# Mutating a minibinder against Yersinia pestis DarP

The target is the dual-action ribosomal maturation protein DarP from Yersinia pestis.

Target sequence: MNKQPEDWLDDVPENKNDDDDEIIWVSKSEIKRDAEALKDLGTELVDLGKNALERIPLDEDLLAAIELAQKIKKEGRRRQLQLIGKMLRARDVEPIQTALDKLKNRHNQQISLFHKLETLRDRLIAEGDEAIPTVLELYPDADRQQLRSLVRNAQKEQAANKPPKSFRQIFSYLRELAEKKQ

Starting binder sequence: SPAETDAAIDEIFEEAADVILDMKEEIRRHGLPPLDTEAVLQLFQDVALSPKAAPAAIRKLRELLRPYRDQPFYRKYARKLASLLERVARVQ

Backbone model:
């Protein structure tokens, strides 16, 4: 509780547009956290592969600085990362952060779909025909007869102690339905 | 092209999901502790963002698969998953 307030690090707002400007009060601790966040963002950008980096809206100067950091050794790289952090502080990083978050989440939708389809497959095998309406609600174009056949084959193979080939077949069919809906 | 690279990565991710499904069924049939599927899939996402993350991702894969190391199916799936991680890096 007994921490003293830090001095002002930003005294005057620089925004003068049509919208009301907010005066933002920050403590020295908040500015340090913001600076560390921008260094972390710079590190993430430098660690991106070429394909991913092309998706980030970077001006020529910032891109050149990032590409240099990718090519230089330990001590020079650390100094270059500090420069990149400073360059990021001078910019609106929201478009950069938004693009990076989109890349990080690109496969999150595929992972979420994987779990949903796995769960749906397991319900189909356990519940049989009673789970089919759930599939048709999600994927109206699904073939009811094909679903029934796949599920019954899976249940037969499970009862016969066969390798779980049919688990894959059900998953593959559900994945095809999900991809066509897109 | 970037679009062709993206398509290749998505295809590798689908292949990895298929391998993971097969391995999970072997794990279940042998009564073993469940695979941390989220952690394994995250490794592919990490390498898709940064191909130089592949060596660390393969080391982490080995840690995640450690409970299955003595099983007859282990080397098949460990090798397949490691190879797929390397391919994600290589197509970039």

Nothing here has been measured: all structures and effects on binding are a model's predictions.

## 1. Mutant I20Y

Ile20, on the binder's first helix, only grazes target Phe114. Tyrosine here is predicted to diminish binding. The new ring rests against Phe114, but binder Asp6 loses its salt bridge to target Arg106, so the extra bulk may shift the helix.

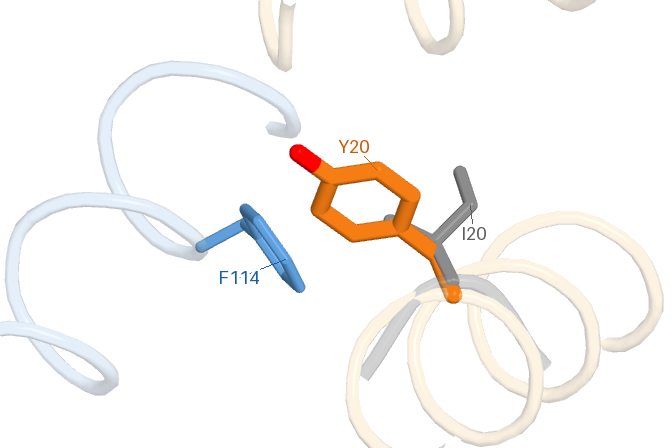
I20Y beside target Phe114, with the old side chain gray, the new one orange and target residues blue. Only one of the repeated predictions is pictured each time, with dashes for its possible hydrogen bonds; the text goes by what most predictions agree on, which may be fewer bonds.

## 2. Mutant S50A

Ser50, in a binder loop, hydrogen-bonds to the backbone of target Asp47. Alanine is predicted to be advantageous, and this mutant becomes the running best. Ala50 only brushes target Asp47, Leu48 and Gly49. The hydroxyl seems dispensable, though the local contacts do not explain the gain.

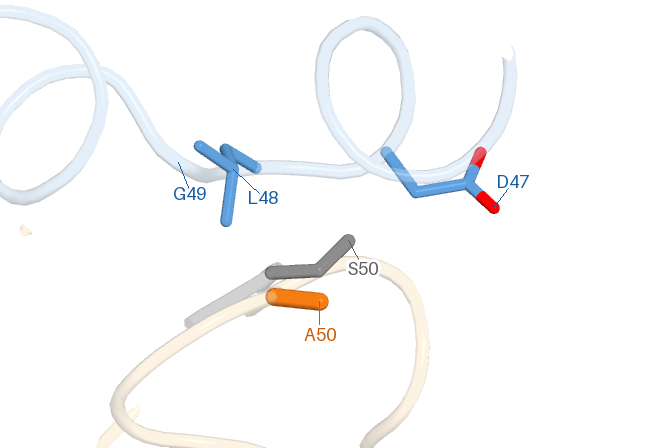
S50A with target Asp47, Leu48 and Gly49.

## 3. Mutant E38V, V88L

Binder Glu38, on helix 2, lightly touches target Ile111 and His115, while Val88 on helix 4 has no lasting target contact. Together the mutations are predicted to be severely damaging. Val38 just reaches Ile111, Leu88 stays off the interface, and binder Phe13 loses its packing against Ile111. This pair alone cannot apportion the blame.

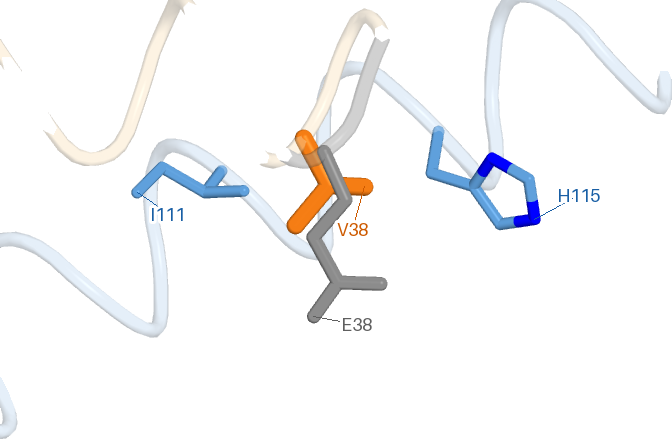
E38V with target Ile111 and His115.

## 4. Mutant E38V

Now only Glu38 changes, at the edge of target Ile111 and His115. The mutation is predicted to diminish binding, although Val38 sits against both residues. A polar side chain may suit the histidine better. The milder loss suggests that V88L adds to the damage in mutant 3.

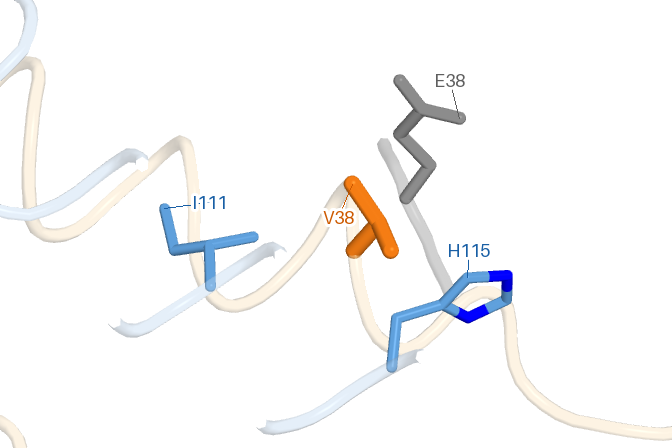
E38V beside target Ile111 and His115.

## 5. Mutant D6F

Asp6, early in binder helix 1, hydrogen-bonds to target Asn51 and forms a salt bridge with Arg55. Phenylalanine is predicted to be damaging. It lies against target Arg55 and Leu103, but nonpolar contact probably cannot repay the loss of an acid beside two target arginines, Arg55 and Arg106.

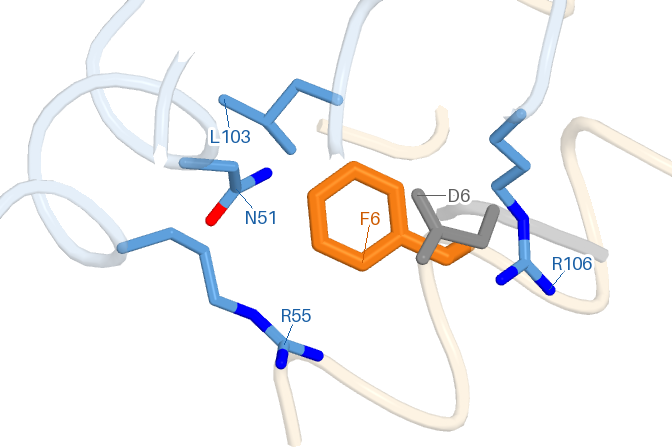
D6F with target Asn51, Arg55, Leu103 and Arg106.

## 6. Mutant D22E, E25Q

Further along helix 1, Asp22 pairs with target Arg168, while Glu25 pairs with target Arg121 and leans on Pro164 and Phe167. The double mutation is predicted to diminish binding. Glu22 keeps its salt bridge, whereas neutral Gln25 retains only the packing. The lost charge might contribute, but so might the longer side chain at 22.

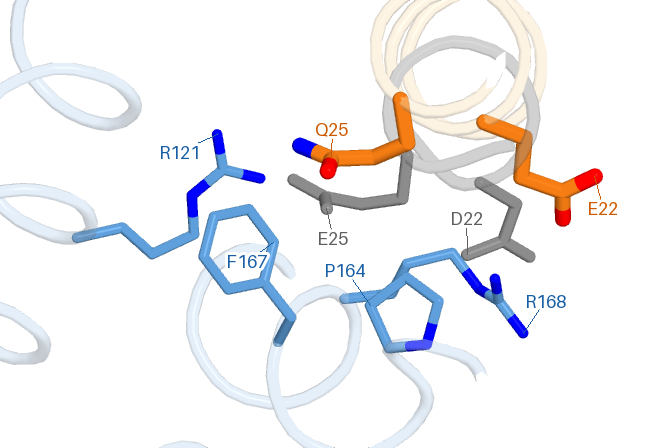
D22E and E25Q with target Arg121, Pro164, Phe167 and Arg168.

## 7. Mutant E25Y

Binder Glu25, the partner of target Arg121, now becomes aromatic. This is predicted to be tolerated, leaving the running best unchanged. Tyr25 still covers target Pro164 and Phe167 and hydrogen-bonds to the backbone of Lys162, which plausibly offsets the missing salt bridge.

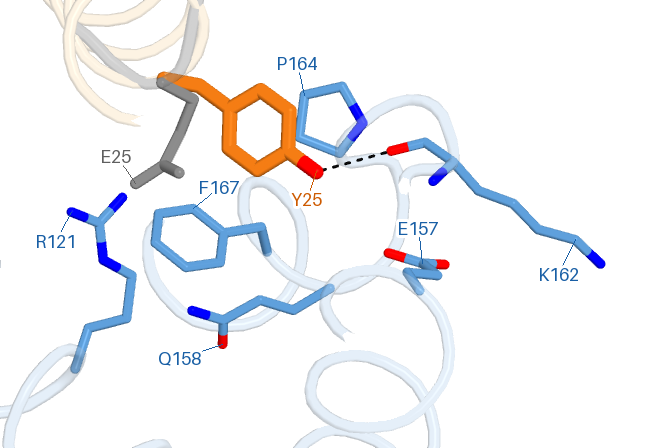
E25Y with target Arg121, Glu157, Gln158, Lys162, Pro164 and Phe167.

## 8. Mutant A3E

Ala3, near the binder's N-terminus, skims target Arg55. Glutamate is predicted to diminish binding slightly. Glu3 finds no stable partner, so its charge apparently earns nothing, though the cause of the small loss is unclear.

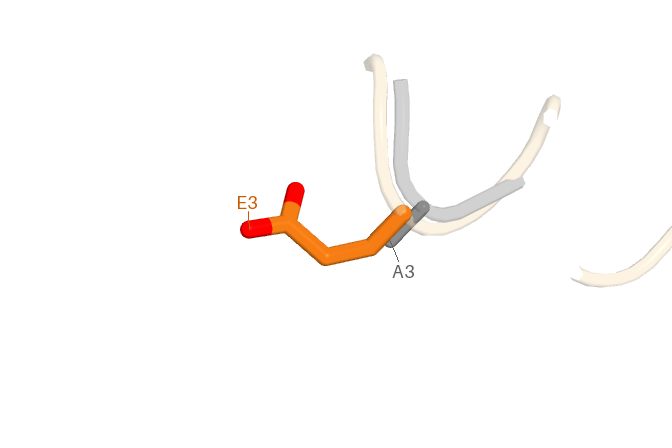
A3E, with no target residue near enough to draw.

## 9. Mutant F13N, E38W

Binder Phe13, in helix 1, rests on target Gln110 and Ile111, and Glu38 grazes target Ile111 and His115. The combination is predicted to be damaging. Trp38 presses against Ile111 and His115, but Asn13 scarcely reaches target His107 and Gln110. Lost hydrophobic surface at 13 is a plausible cause, although neither mutation is isolated.

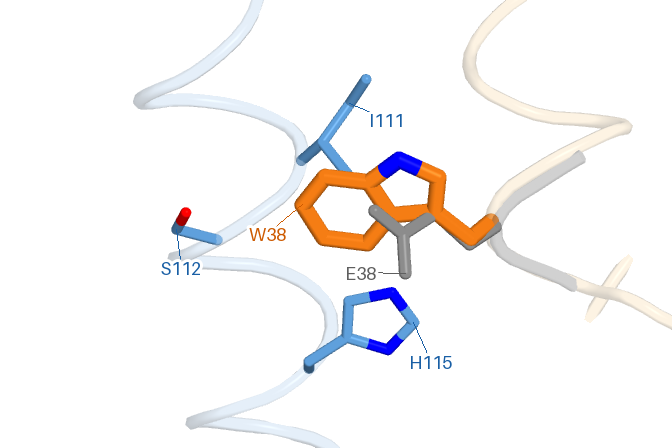
E38W with target Ile111, Ser112 and His115.

## 10. Mutant E14Y, D18W

On helix 1, Glu14 lies against target Arg175, near the like-charged Glu179, and Asp18 forms a salt bridge with that arginine. Making both aromatic is predicted to diminish binding. Tyr14 hydrogen-bonds to Arg175, and Trp18 spreads over target Arg168, Phe171 and Ser172. This arginine-bearing patch probably prefers some negative charge to extra bulk.

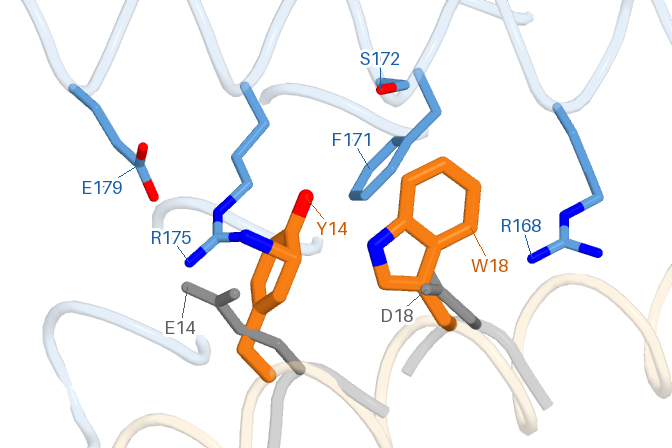
E14Y and D18W with target Arg168, Phe171, Ser172, Arg175 and Glu179.

## 11. Mutant P2R, A17M

Pro2, at the start of helix 1, brushes target Asn51, Glu54 and Arg55, while mid-helix Ala17 sits on target Phe114. The pair is predicted to boost binding, and both mutations join S50A in the running best. Arg2 forms a salt bridge with Glu54, though it also lies against the positive Arg55. Met17 reaches across target Gln110, Ile111 and Phe114, apparently filling space that alanine leaves empty. Either could be responsible.

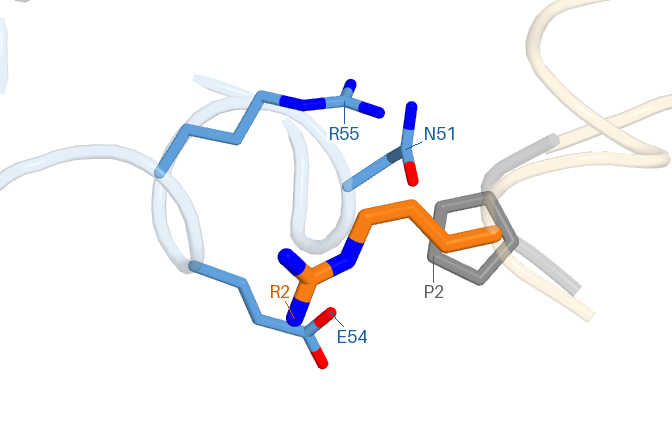
P2R with target Asn51, Glu54 and Arg55.

## 12. Mutant F13S

In the new running best, Phe13 leans on target His107. Serine is predicted to be damaging. It makes only a glancing contact with target Gln110, and binder Asp6 loses its hold on target Arg106. A small polar residue probably supports this stretch of helix poorly.

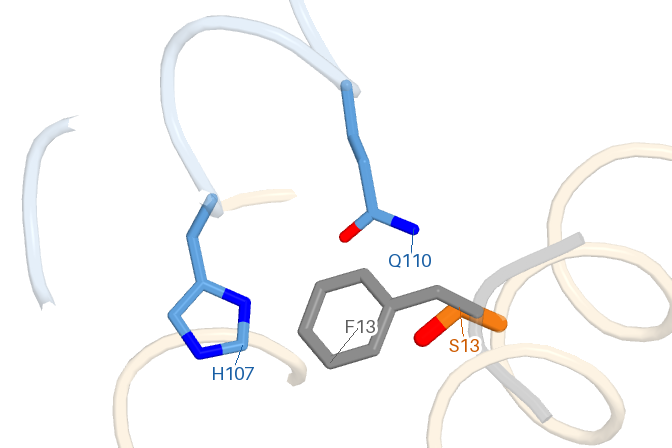
F13S with target His107 and Gln110.

## 13. Mutant E38V, Q45I

On helix 2, Glu38 now hydrogen-bonds to target His115, and Gln45 skims target Lys104, Asn108 and Ile111. These mutations are predicted to be tolerated but are not carried forward. Val38 loses regular contact with the target, while Ile45 settles against Lys104. Since E38V alone hurts in mutant 4, Ile45 may compensate, although the background has also changed.

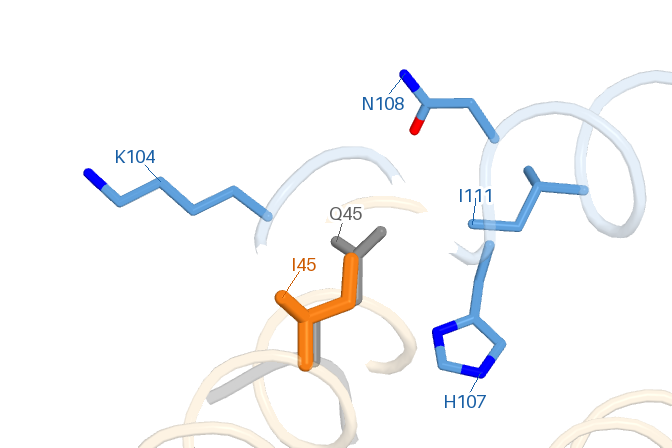
Q45I with target Lys104, His107, Asn108 and Ile111.

## 14. Mutant R2E

Binder Arg2 pairs with target Glu54 and lies alongside Arg55. Reversing its charge is predicted to leave binding about the same, so arginine stays. Glu2 forms a salt bridge with Arg55 instead, suggesting that these oppositely charged neighbors can accommodate either sign.

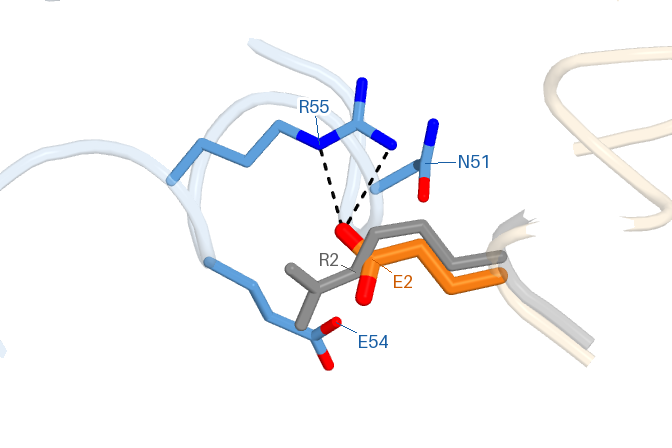
R2E with target Asn51, Glu54 and Arg55.

## 15. Mutant E26F

Glu26, late in helix 1, hardly reaches target Pro164. Phenylalanine is predicted to be tolerated, without displacing the running best. Its ring lies on Pro164, but binder Arg28 loses a salt bridge to target Asp122, so gains and losses may cancel.

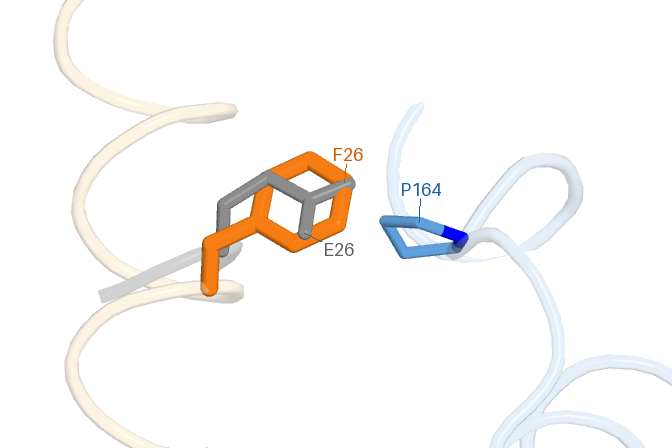
E26F with target Pro164.

## 16. Mutant R2H

Histidine replaces binder Arg2, which contacts target Glu54 and Arg55. Binding is predicted to be essentially unchanged, and Arg2 is kept. His2 hydrogen-bonds to target Asn51 and Glu54, so this site seems to accept several polar arrangements.

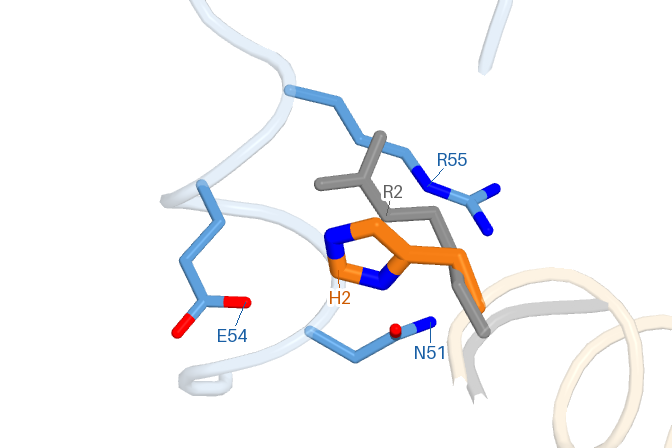
R2H with target Asn51, Glu54 and Arg55.

## 17. Mutant M17A

Binder Met17, spanning target Gln110, Ile111 and Phe114, reverts to alanine while Arg2 remains. The reversion is predicted to diminish binding. Ala17 reaches only Phe114, and binder Asp6 lets go of target Arg106. This isolates a contribution from methionine, probably through its broader coverage of the hydrophobic patch.

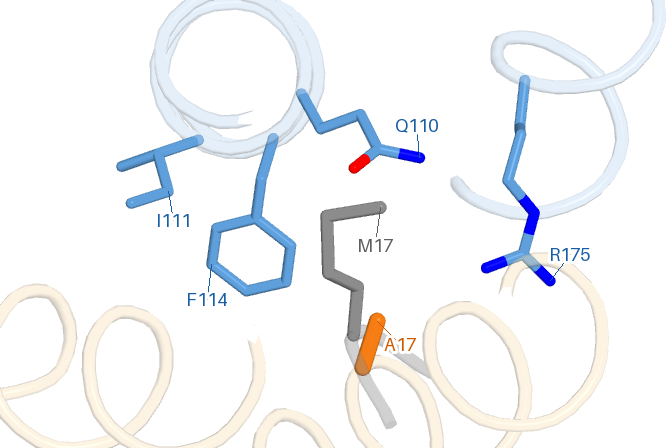
M17A with target Gln110, Ile111, Phe114 and Arg175.

## 18. Mutant F13L

Binder Phe13, resting on target His107, becomes leucine. The mutation is predicted to be advantageous and enters the running best. Leu13 fits against both His107 and target Gln110, with no contact changes elsewhere. It likely supplies the hydrophobic surface that serine lacks, in a shape that fits beside Met17 better than a rigid ring.

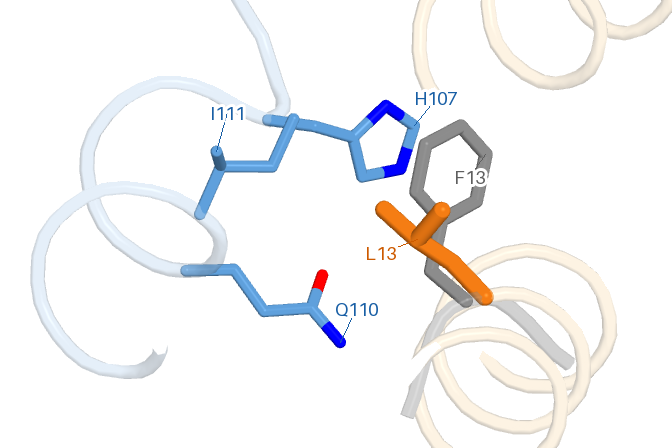
F13L with target His107, Gln110 and Ile111.

## 19. Mutant M17Y

Tyrosine takes the place of binder Met17 over target Gln110, Ile111 and Phe114. It is predicted to diminish binding sharply, so methionine stays. Tyr17 keeps Phe114 but trades the other two for target Arg175, while binder Asp6 and Asp10 both lose salt bridges to target Arg106. The ring probably cannot follow methionine's flexible path and unsettles the helix.

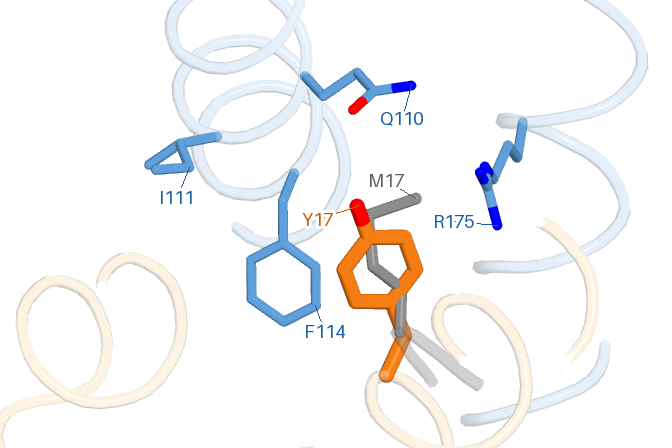
M17Y with target Gln110, Ile111, Phe114 and Arg175.

## What the predictions favor

The overall best design carries P2R, F13L, A17M and S50A. It is predicted to bind far better than the starting binder, with a confidently modelled interface.

Final binder sequence: SRAETDAAIDEILEEAMDVILDMKEEIRRHGLPPLDTEAVLQLFQDVALAPKAAPAAIRKLRELLRPYRDQPFYRKYARKLASLLERVARVQ

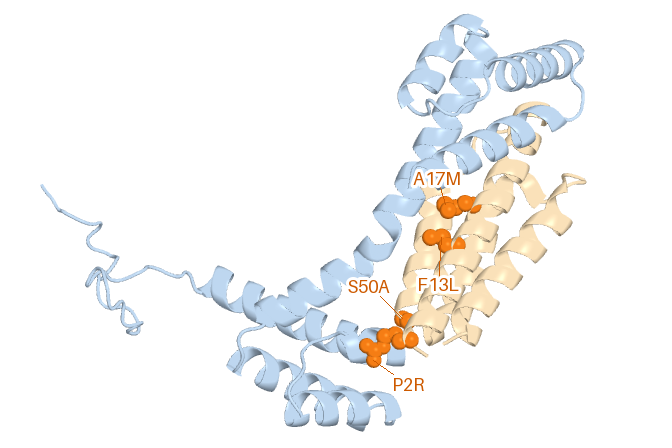
The whole final complex, with the target pale blue, the binder pale orange and side chains that differ from the start as orange spheres.

Helix 1 carries most of the modelled interface. At its center, the predictions favor medium-sized, nonaromatic hydrophobic residues: leucine at 13 against target His107 and Gln110, and methionine at 17 across target Gln110, Ile111 and Phe114. Binder Leu21, Leu41 and Leu49 add further packing, though none is tested by mutation.

Around this center, the predictions favor acids facing the target's arginines. Binder Asp6 pairs with Arg55 and Arg106, Asp10 with Arg106, Glu14 and Asp18 with Arg175, and Asp22 with Arg168. Glutamate is the safest choice at 38, beside target His115, and alanine is preferred to serine at 50. The ends of helix 1 are more permissive: position 2 accepts arginine, glutamate or histidine, 25 accepts tyrosine, and 26 accepts phenylalanine.

The predictions argue against small polar residues at 13, alanine or tyrosine at 17, tyrosine at 20, and aromatics replacing the acid at 6 or those at 14 and 18 together. On this surface, a larger side chain often gains contacts of its own and still lowers predicted binding when it displaces well-matched packing or charge pairs.